Fitting a nanobody to a DUF6876 family protein

How can one small binder satisfy carboxylates, exposed backbone and greasy side chains all at once? Each gives up its water on binding, and each needs a different partner in return. That was the problem posed by this site on our target, a DUF6876 family protein from Burkholderiaceae. Every structure and outcome here was computed, and no binding was measured in the laboratory.

The target sequence was: MQDKDTILRDLPNFTGTTHWYRIYPKVLLTDGTKYLADAADAYWLMDAVASHIMGREKVDSFAVVKLDVVGSAAVLTLDDGNGNVFASQDIPFTTFPLDEILVYCEWDGQRWTILLPSEH

The starting nanobody was: QVQLQESGGGLVQAGGSLRLSCAASGRTSIIQYMGWFRQAPGKEREFVATIKLSRGSTYYTDSVKGRFTISRDNAKNTVYLQMNSLKPDDTAVYYCAASNDFYGVLNDASKANYWGQGTQVTVSS

The two are predicted to dock like this:
């Protein structure tokens, strides 16, 4: 696990992606979210997002994912980009190194991609 | 995408108070910062105050510290600027601004992704 300051310094540098990394048949990571998963030991976060987003393509092609960490607990929310939360998950314990993180999900007609805002 | 609508500007005597409001609509959950900039005639648009919507952290330009307070109502997608002890030098068009930048404080006009149309504040002596 990288420290908080290193991750925060590195994340803005992902302004697009050259590779896509499949974590499920219909769910991909970008260079940025692959980095986040590796650097923060956060594949569990990508798995949680995937579990909430699979099937959502029937309703919408975009989601905003927020993780809010207070102490050792966190709340994960997914909303449609307009403030309508469609999934929420309490996480009673995490070692996630950041106080908060935001990622997007986009459906391209075949797969969801989990991406950083800087890559959008 | 995102639209910003200011309200609350007007004419006030020095020492008086005004409260500006800015309501955001559209794709509001991508917004990370909202804030206020101002532009007096012949001057560049300058930073006044900003708030991080997720945590409520506030930042002010030095000339307004202690007199202006920025606050948020996330349920209404609205931020407010309470302006107390107004001075003639506060006379300007006040612009609401929003930023999608998760990492950087919205303390420079170049960082704003969205702008309102502006509302006039005039402080008479």
């Amino acid at each position: 696990m990288q420290d908080k300051d290193t991750i925060l310094r590195d994340l803005p540098n992902f302004t697009g992606t050259t590779h896509w990394y499949r974590i499920y048949p219909k769910v991909l990571l970008t260079d940025g979210t692959k980095y986040l998963a590796d650097a923060a030991d956060a594949y569990w976060l990508m798995d949680a997002v995937a579990s909430h987003i699979m099937g959502r393509e029937k309703v919408d092609s975009f989601a905003v994912v927020k993780l809010d960490v207070v102490g050792s607990a966190a709340v994960l929310t997914l909303d449609d980009g307009n403030g309508n939360v469609f999934a929420s998950q309490d996480i009673p314990f995490t070692t996630f190194p950041l106080d908060e993180i935001l990622v997007y999900c986009e459906w391209d007609g075949q797969r969801w991609t989990i991406l950083l805002p800087s890559e959008h | 995408q995102v639209q910003l609508q200011e309200s609350g500007g007007g004419l006030v005597q020095a020492g008086g108070s005004l409260r500006l409001s800015c309501a955001a609509s559209g794709r509001t959950s991508i917004i990370q910062y909202m804030g206020w900039f101002r532009q007096a005639p012949g001057k560049e648009r300058e930073f006044v105050a900003t708030i991080k919507l997720s945590r409520g952290s506030t930042y002010y330009t030095d000339s307004v510290k202690g007199r202006f307070t920025i606050s948020r109502d996330n349920a209404k997608n609205t931020v407010y600027l309470q302006m107390n002890s107004l001075k003639p030098d506060d006379t300007a068009v006040y612009y609401c601004a929003a930023s999608n930048d998760f990492y950087g404080v919205l303390n420079d006009a170049s960082k704003a992704n969205y702008w309102g149309q502006g509302t006039q504040v005039t402080v008479s002596s």

Numbering runs sequentially along each chain and follows no antibody scheme. At the start, the binder's CDR1 lay against the target's Gly81 loop and the strand residues Phe62 and Tyr104. CDR2 faced the acidic Asp68, Asp99 and Glu100, while CDR3 reached Ile101, Leu102 and the helical Leu11 and Pro12.

The first variant, with K52Y, S54Y and R55G in CDR2, was predicted to bind far less strongly than the start, and had no reliable pose. The binder's Lys52 and Arg55 had formed salt bridges with the target's Glu100 and Asp68, respectively, and its Ser54 had hydrogen-bonded to Glu100. Removing both positive charges beside an acidic patch was a plausible cause, though added bulk could also have contributed.

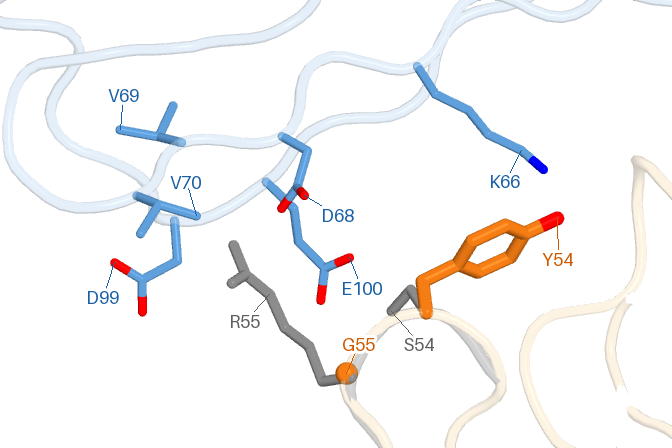
R55G and S54Y are laid onto the earlier pose near the target's Asp68, Asp99 and Glu100, with old side chains gray, new ones orange and target residues blue. Dashes in these pictures mark polar contacts in a single prediction; some don't hold up in repeat predictions, and the text doesn't count them.

Bearing R27K, K52R and S54I, the binder was predicted to bind much less strongly, again without a dependable pose. Its Arg27, in CDR1, had rested against the target's Phe62 and Gly81. The charges were conserved, but isoleucine could not replace the serine's hydrogen bond to Glu100. No single substitution could be blamed.

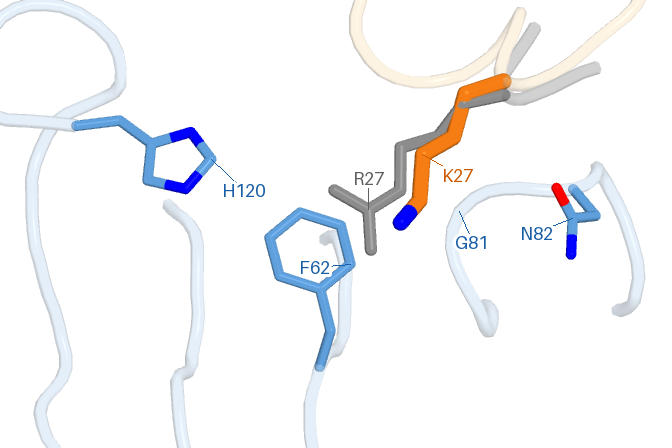
R27K is shown with the target's Phe62, Gly81 and Asn82.

Between the start and the variant with I30K, K52I and F102Y, the start was by far the better predicted binder. The variant could not be placed with confidence. It put a charge where the binder's Ile30 had met the target's Phe62 and Tyr104, removed a charge facing Glu100, and added a hydroxyl to the CDR3 ring lying on Glu100, Ile101 and Leu102. Any of these might have been costly.

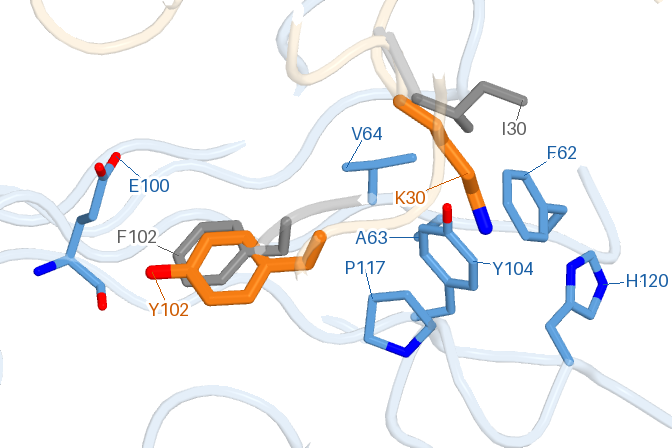
F102Y and I30K are laid onto the earlier pose near the target's Phe62, Glu100 and Tyr104.

The variant with T28I and Y103W was predicted to bind more strongly. In CDR1, Ile28 kept the backbone hydrogen bond to the target's Gly81 and added contact with Asn82 and Gly83. In CDR3, Trp103 covered the target's Leu11 and Pro12 as tyrosine had, but also reached Leu8 and Ile101. Both seemed to bury more surface, so they shared the credit and were carried forward in the best design so far.

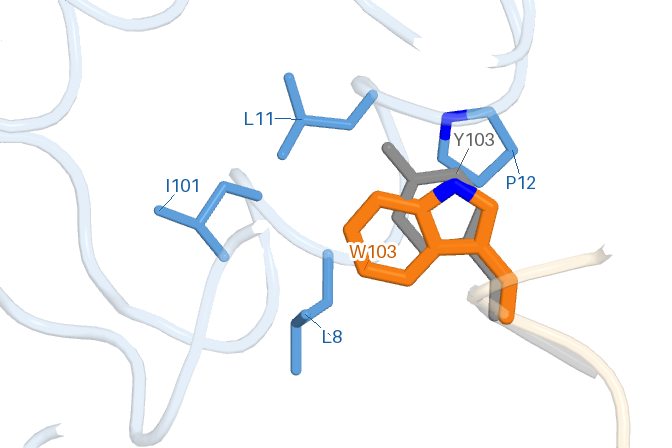
Y103W is shown with the target's Leu8, Leu11, Pro12 and Ile101.

With K52R alone, predicted binding was about unchanged. In the best design so far, Lys52 only grazed the target's Glu100, whereas arginine formed a salt bridge with it. An exposed ion pair may barely repay the cost of shedding water. The substitution was set aside.

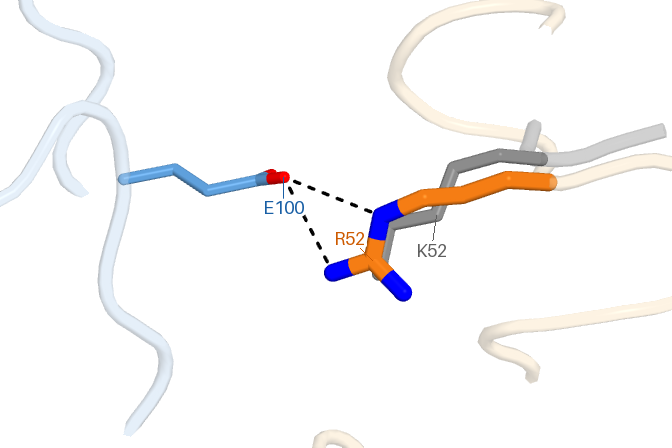
K52R is shown with the target's Glu100.

Against a variant with I28K and F102D, the best design so far was much the stronger predicted binder, and the variant had no trustworthy pose. Charges had replaced two hydrophobic side chains, one on the target's Gly81 loop and one on its Glu100 to Leu102 strand. Aspartate may also have been repelled by Glu100.

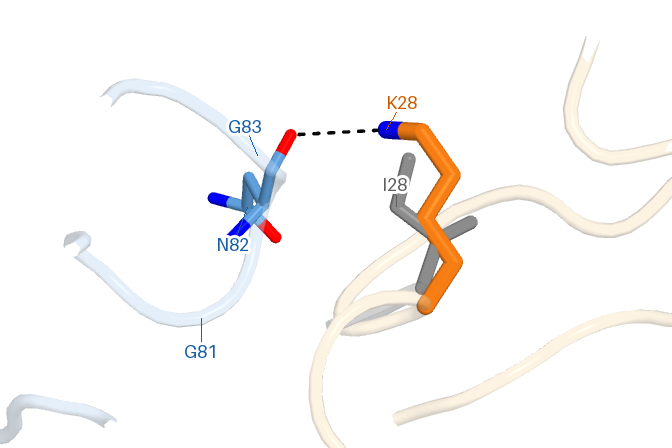
I28K is shown with the target's Gly81, Asn82 and Gly83.

The variant with K52R and A109P was expected to bind about as strongly as the best design so far. Arg52 again paired with the target's Glu100, while neither alanine nor proline at CDR3 position 109 made lasting contact with the target. The proline appeared to add nothing, and neither substitution was retained.

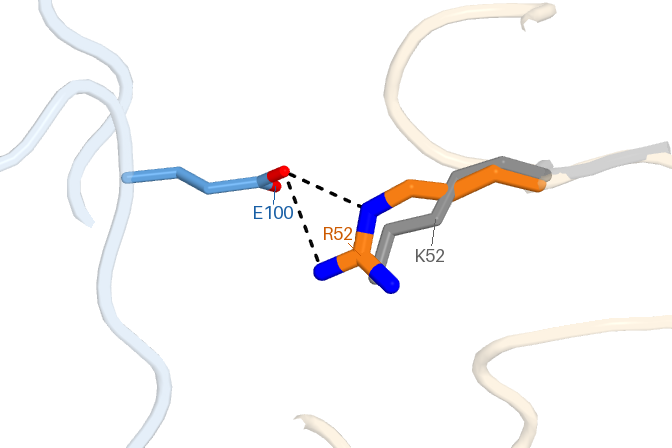
K52R is shown beside the target's Glu100.

Carrying R27H, the binder was expected to bind less strongly. Histidine touched the target's Phe62 and Gly81 just as arginine had, so the contacts did not explain the loss. Arginine's length or charge may have mattered, and it stayed.

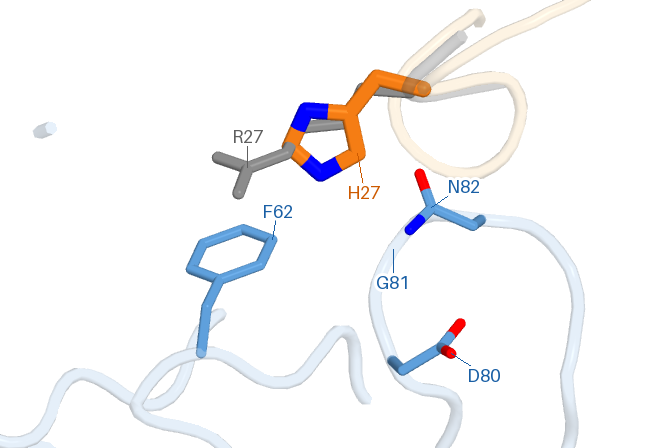
R27H is shown with the target's Phe62, Asp80, Gly81 and Asn82.

Compared with the G26Q variant, the best design so far was by far the better predicted binder. In CDR1, Gly26 had brushed the target's Gly81 and Asn82, and glutamine brushed only Asn82. The neighboring Arg27 gained a backbone hydrogen bond to Asn82 but left Phe62 and Gly81. Glycine allows backbone angles that other residues resist, so replacing it may have reshaped the loop.

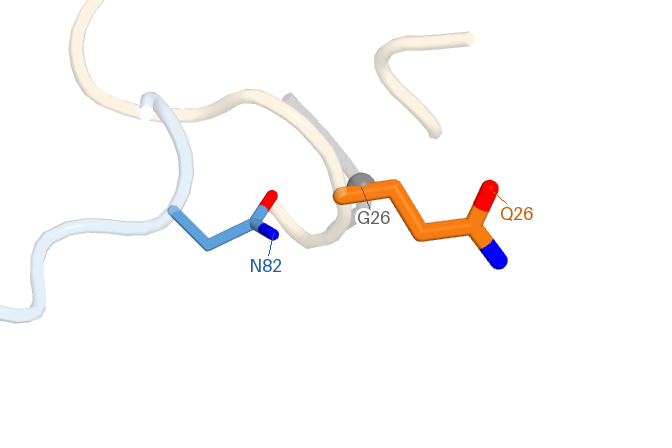
G26Q is shown with the target's Asn82.

The I30T variant was computed to bind about as strongly as the best design so far. Threonine, branched like isoleucine but smaller and more polar, still sat against the target's Phe62 and Tyr104, and the binder's Arg55 picked up contact with Glu100. A compact, branched side chain apparently sufficed, but Ile30 remained for now.

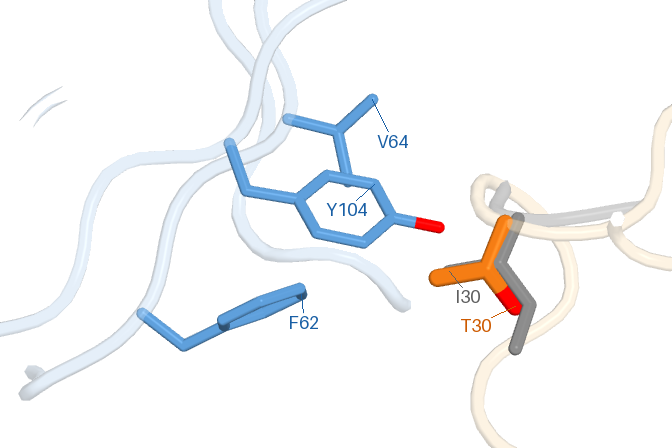
I30T is shown with the target's Phe62, Val64 and Tyr104.

With Q32V in CDR1, the binder was predicted to bind more strongly. Both glutamine and valine only skimmed the target's Leu102, and the contact changes lay elsewhere. The binder's Ser29 gained a backbone hydrogen bond to the target's Lys66, and Lys52 took over a salt bridge to Glu100 from Arg55. Valine may have acted indirectly, by settling the loops. This became the best design so far.

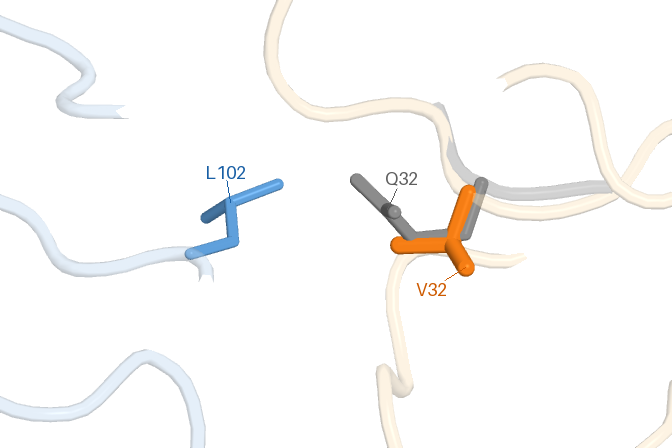
Q32V is shown with the target's Leu102.

Of that design and a variant with S29Y and F102Y, the former was much the better predicted binder, and the latter had no credible pose. The binder's Ser29 had nestled against the target's Val64 and Gly81, with hydrogen bonds to Lys66, Asp79, Gly81 and Gly83. Tyrosine was likely too large for that niche, although the new hydroxyl at binder position 102 could also have hurt.

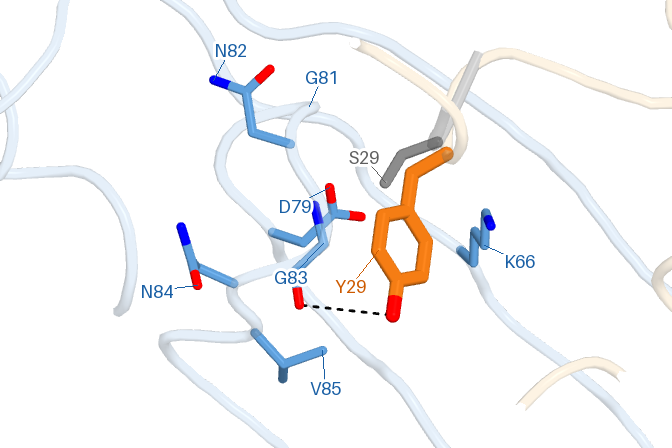
S29Y is shown with the target's Lys66, Asp79, Gly81 and Gly83.

The variant with I28L, S29R and R55N was expected to bind far less strongly, and its placement was uncertain. It changed the branching against the target's Gly81 loop and put a long side chain in the serine's niche. It also removed Arg55, which had paired with the target's Asp68 and hydrogen-bonded to the backbone of Val69 and Asp99. Crowding and lost charge were both plausible causes.

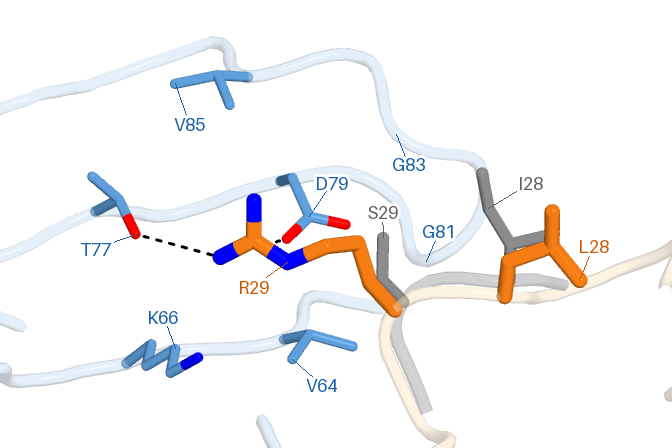
S29R and I28L are shown with the target's Val64, Asp79, Gly81 and Gly83.

Bearing I30T, K52R and N100L, the binder was predicted to bind more strongly, and all three were carried forward. Thr30 kept the contacts with the target's Phe62 and Tyr104, and Arg52 kept the salt bridge to Glu100. In CDR3, Asn100 had grazed the target's Tyr104 and Pro117, while leucine grazed only Pro117. The binder's Arg27 lost touch with Gly81. These contacts did not explain the gain. The earlier neutral results for I30T and K52R hinted at the leucine, but it was never tried alone.

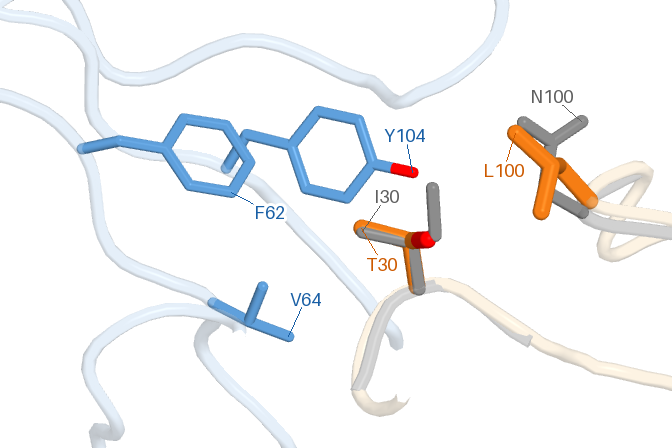
I30T and N100L are shown with the target's Phe62, Val64 and Tyr104.

Between this new best design and a variant with S54G and R55H, the former was by far the stronger predicted binder. Glycine gave up the serine's hydrogen bond to the target's Glu100. Histidine made its own to Glu100, but lost arginine's hold on Asp68, Val69 and Asp99. Shorter and mostly neutral, it seemed a poor replacement, though the two substitutions were not separated.

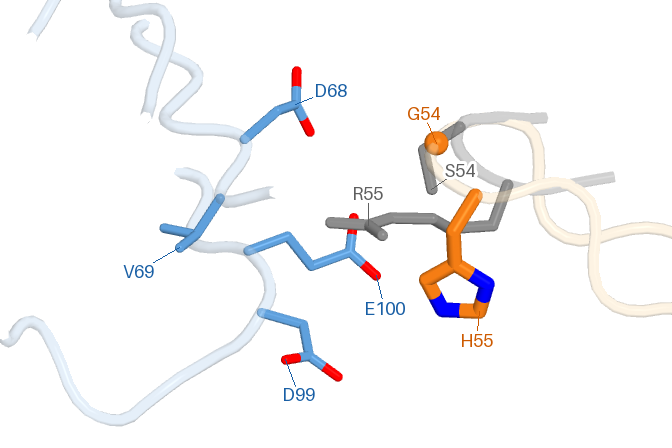
R55H and S54G are shown with the target's Asp68, Val69, Asp99 and Glu100.

The F102V variant was predicted to bind less strongly than the best design so far. The binder's phenylalanine had spread over the target's Glu100, Ile101 and Leu102, whereas valine made only glancing contact with Pro117. The adjacent Trp103 also lost Ile101. Being hydrophobic was apparently not enough without the ring's reach.

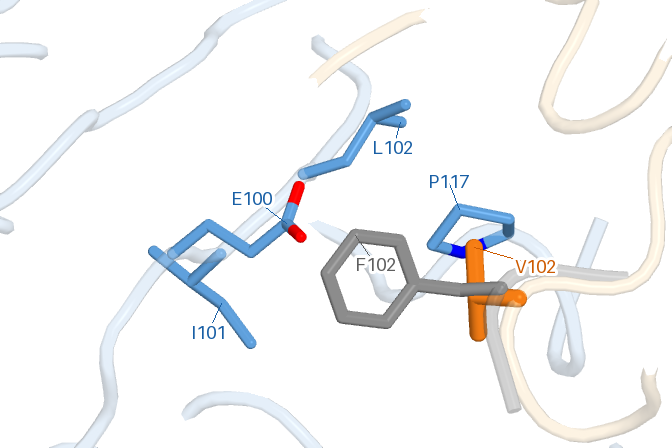
F102V is shown with the target's Glu100, Ile101, Leu102 and Pro117.

The best design overall thus carried T28I, I30T, Q32V, K52R, N100L and Y103W. It was predicted to bind far more strongly than the start, with a confidently modelled interface.

Its sequence was: QVQLQESGGGLVQAGGSLRLSCAASGRISTIVYMGWFRQAPGKEREFVATIRLSRGSTYYTDSVKGRFTISRDNAKNTVYLQMNSLKPDDTAVYYCAASLDFWGVLNDASKANYWGQGTQVTVSS

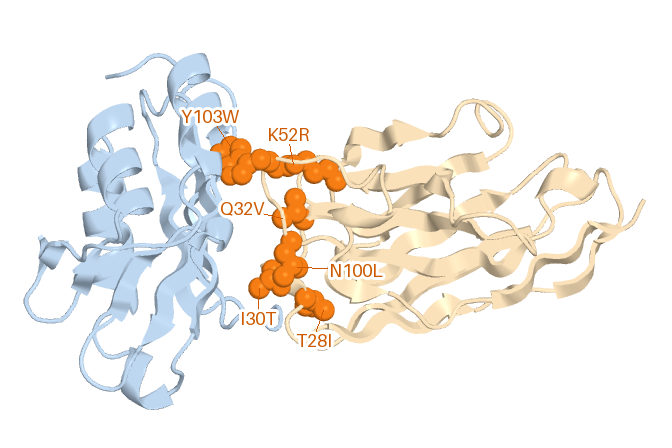
The final complex is shown with the target pale blue, the binder pale orange and the side chains that differ from the start as orange spheres.

So what did this target want? In CDR1, the predictions favored Gly26, Arg27 against the target's Phe62, and Ile28 and a small, hydrogen-bonding Ser29 along its Gly81 loop. Binder position 30 accepted isoleucine or threonine, and Val32 helped, perhaps indirectly. In CDR2, they favored lysine or arginine at 52 and serine at 54 facing the target's Glu100, with Arg55 reaching Asp68 and nearby backbone. In CDR3, they favored large aromatics, Phe102 on the target's strand and Trp103 against its Leu8, Leu11, Pro12 and Ile101, with Leu100 a less certain contributor.

The predictions argued most directly against glutamine at binder position 26, histidine at 27 and valine at 102. From combined substitutions, and so more tentatively, they warned against enlarging Ser29, stripping positive charge from CDR2, or putting charges at 28, 30 or 102.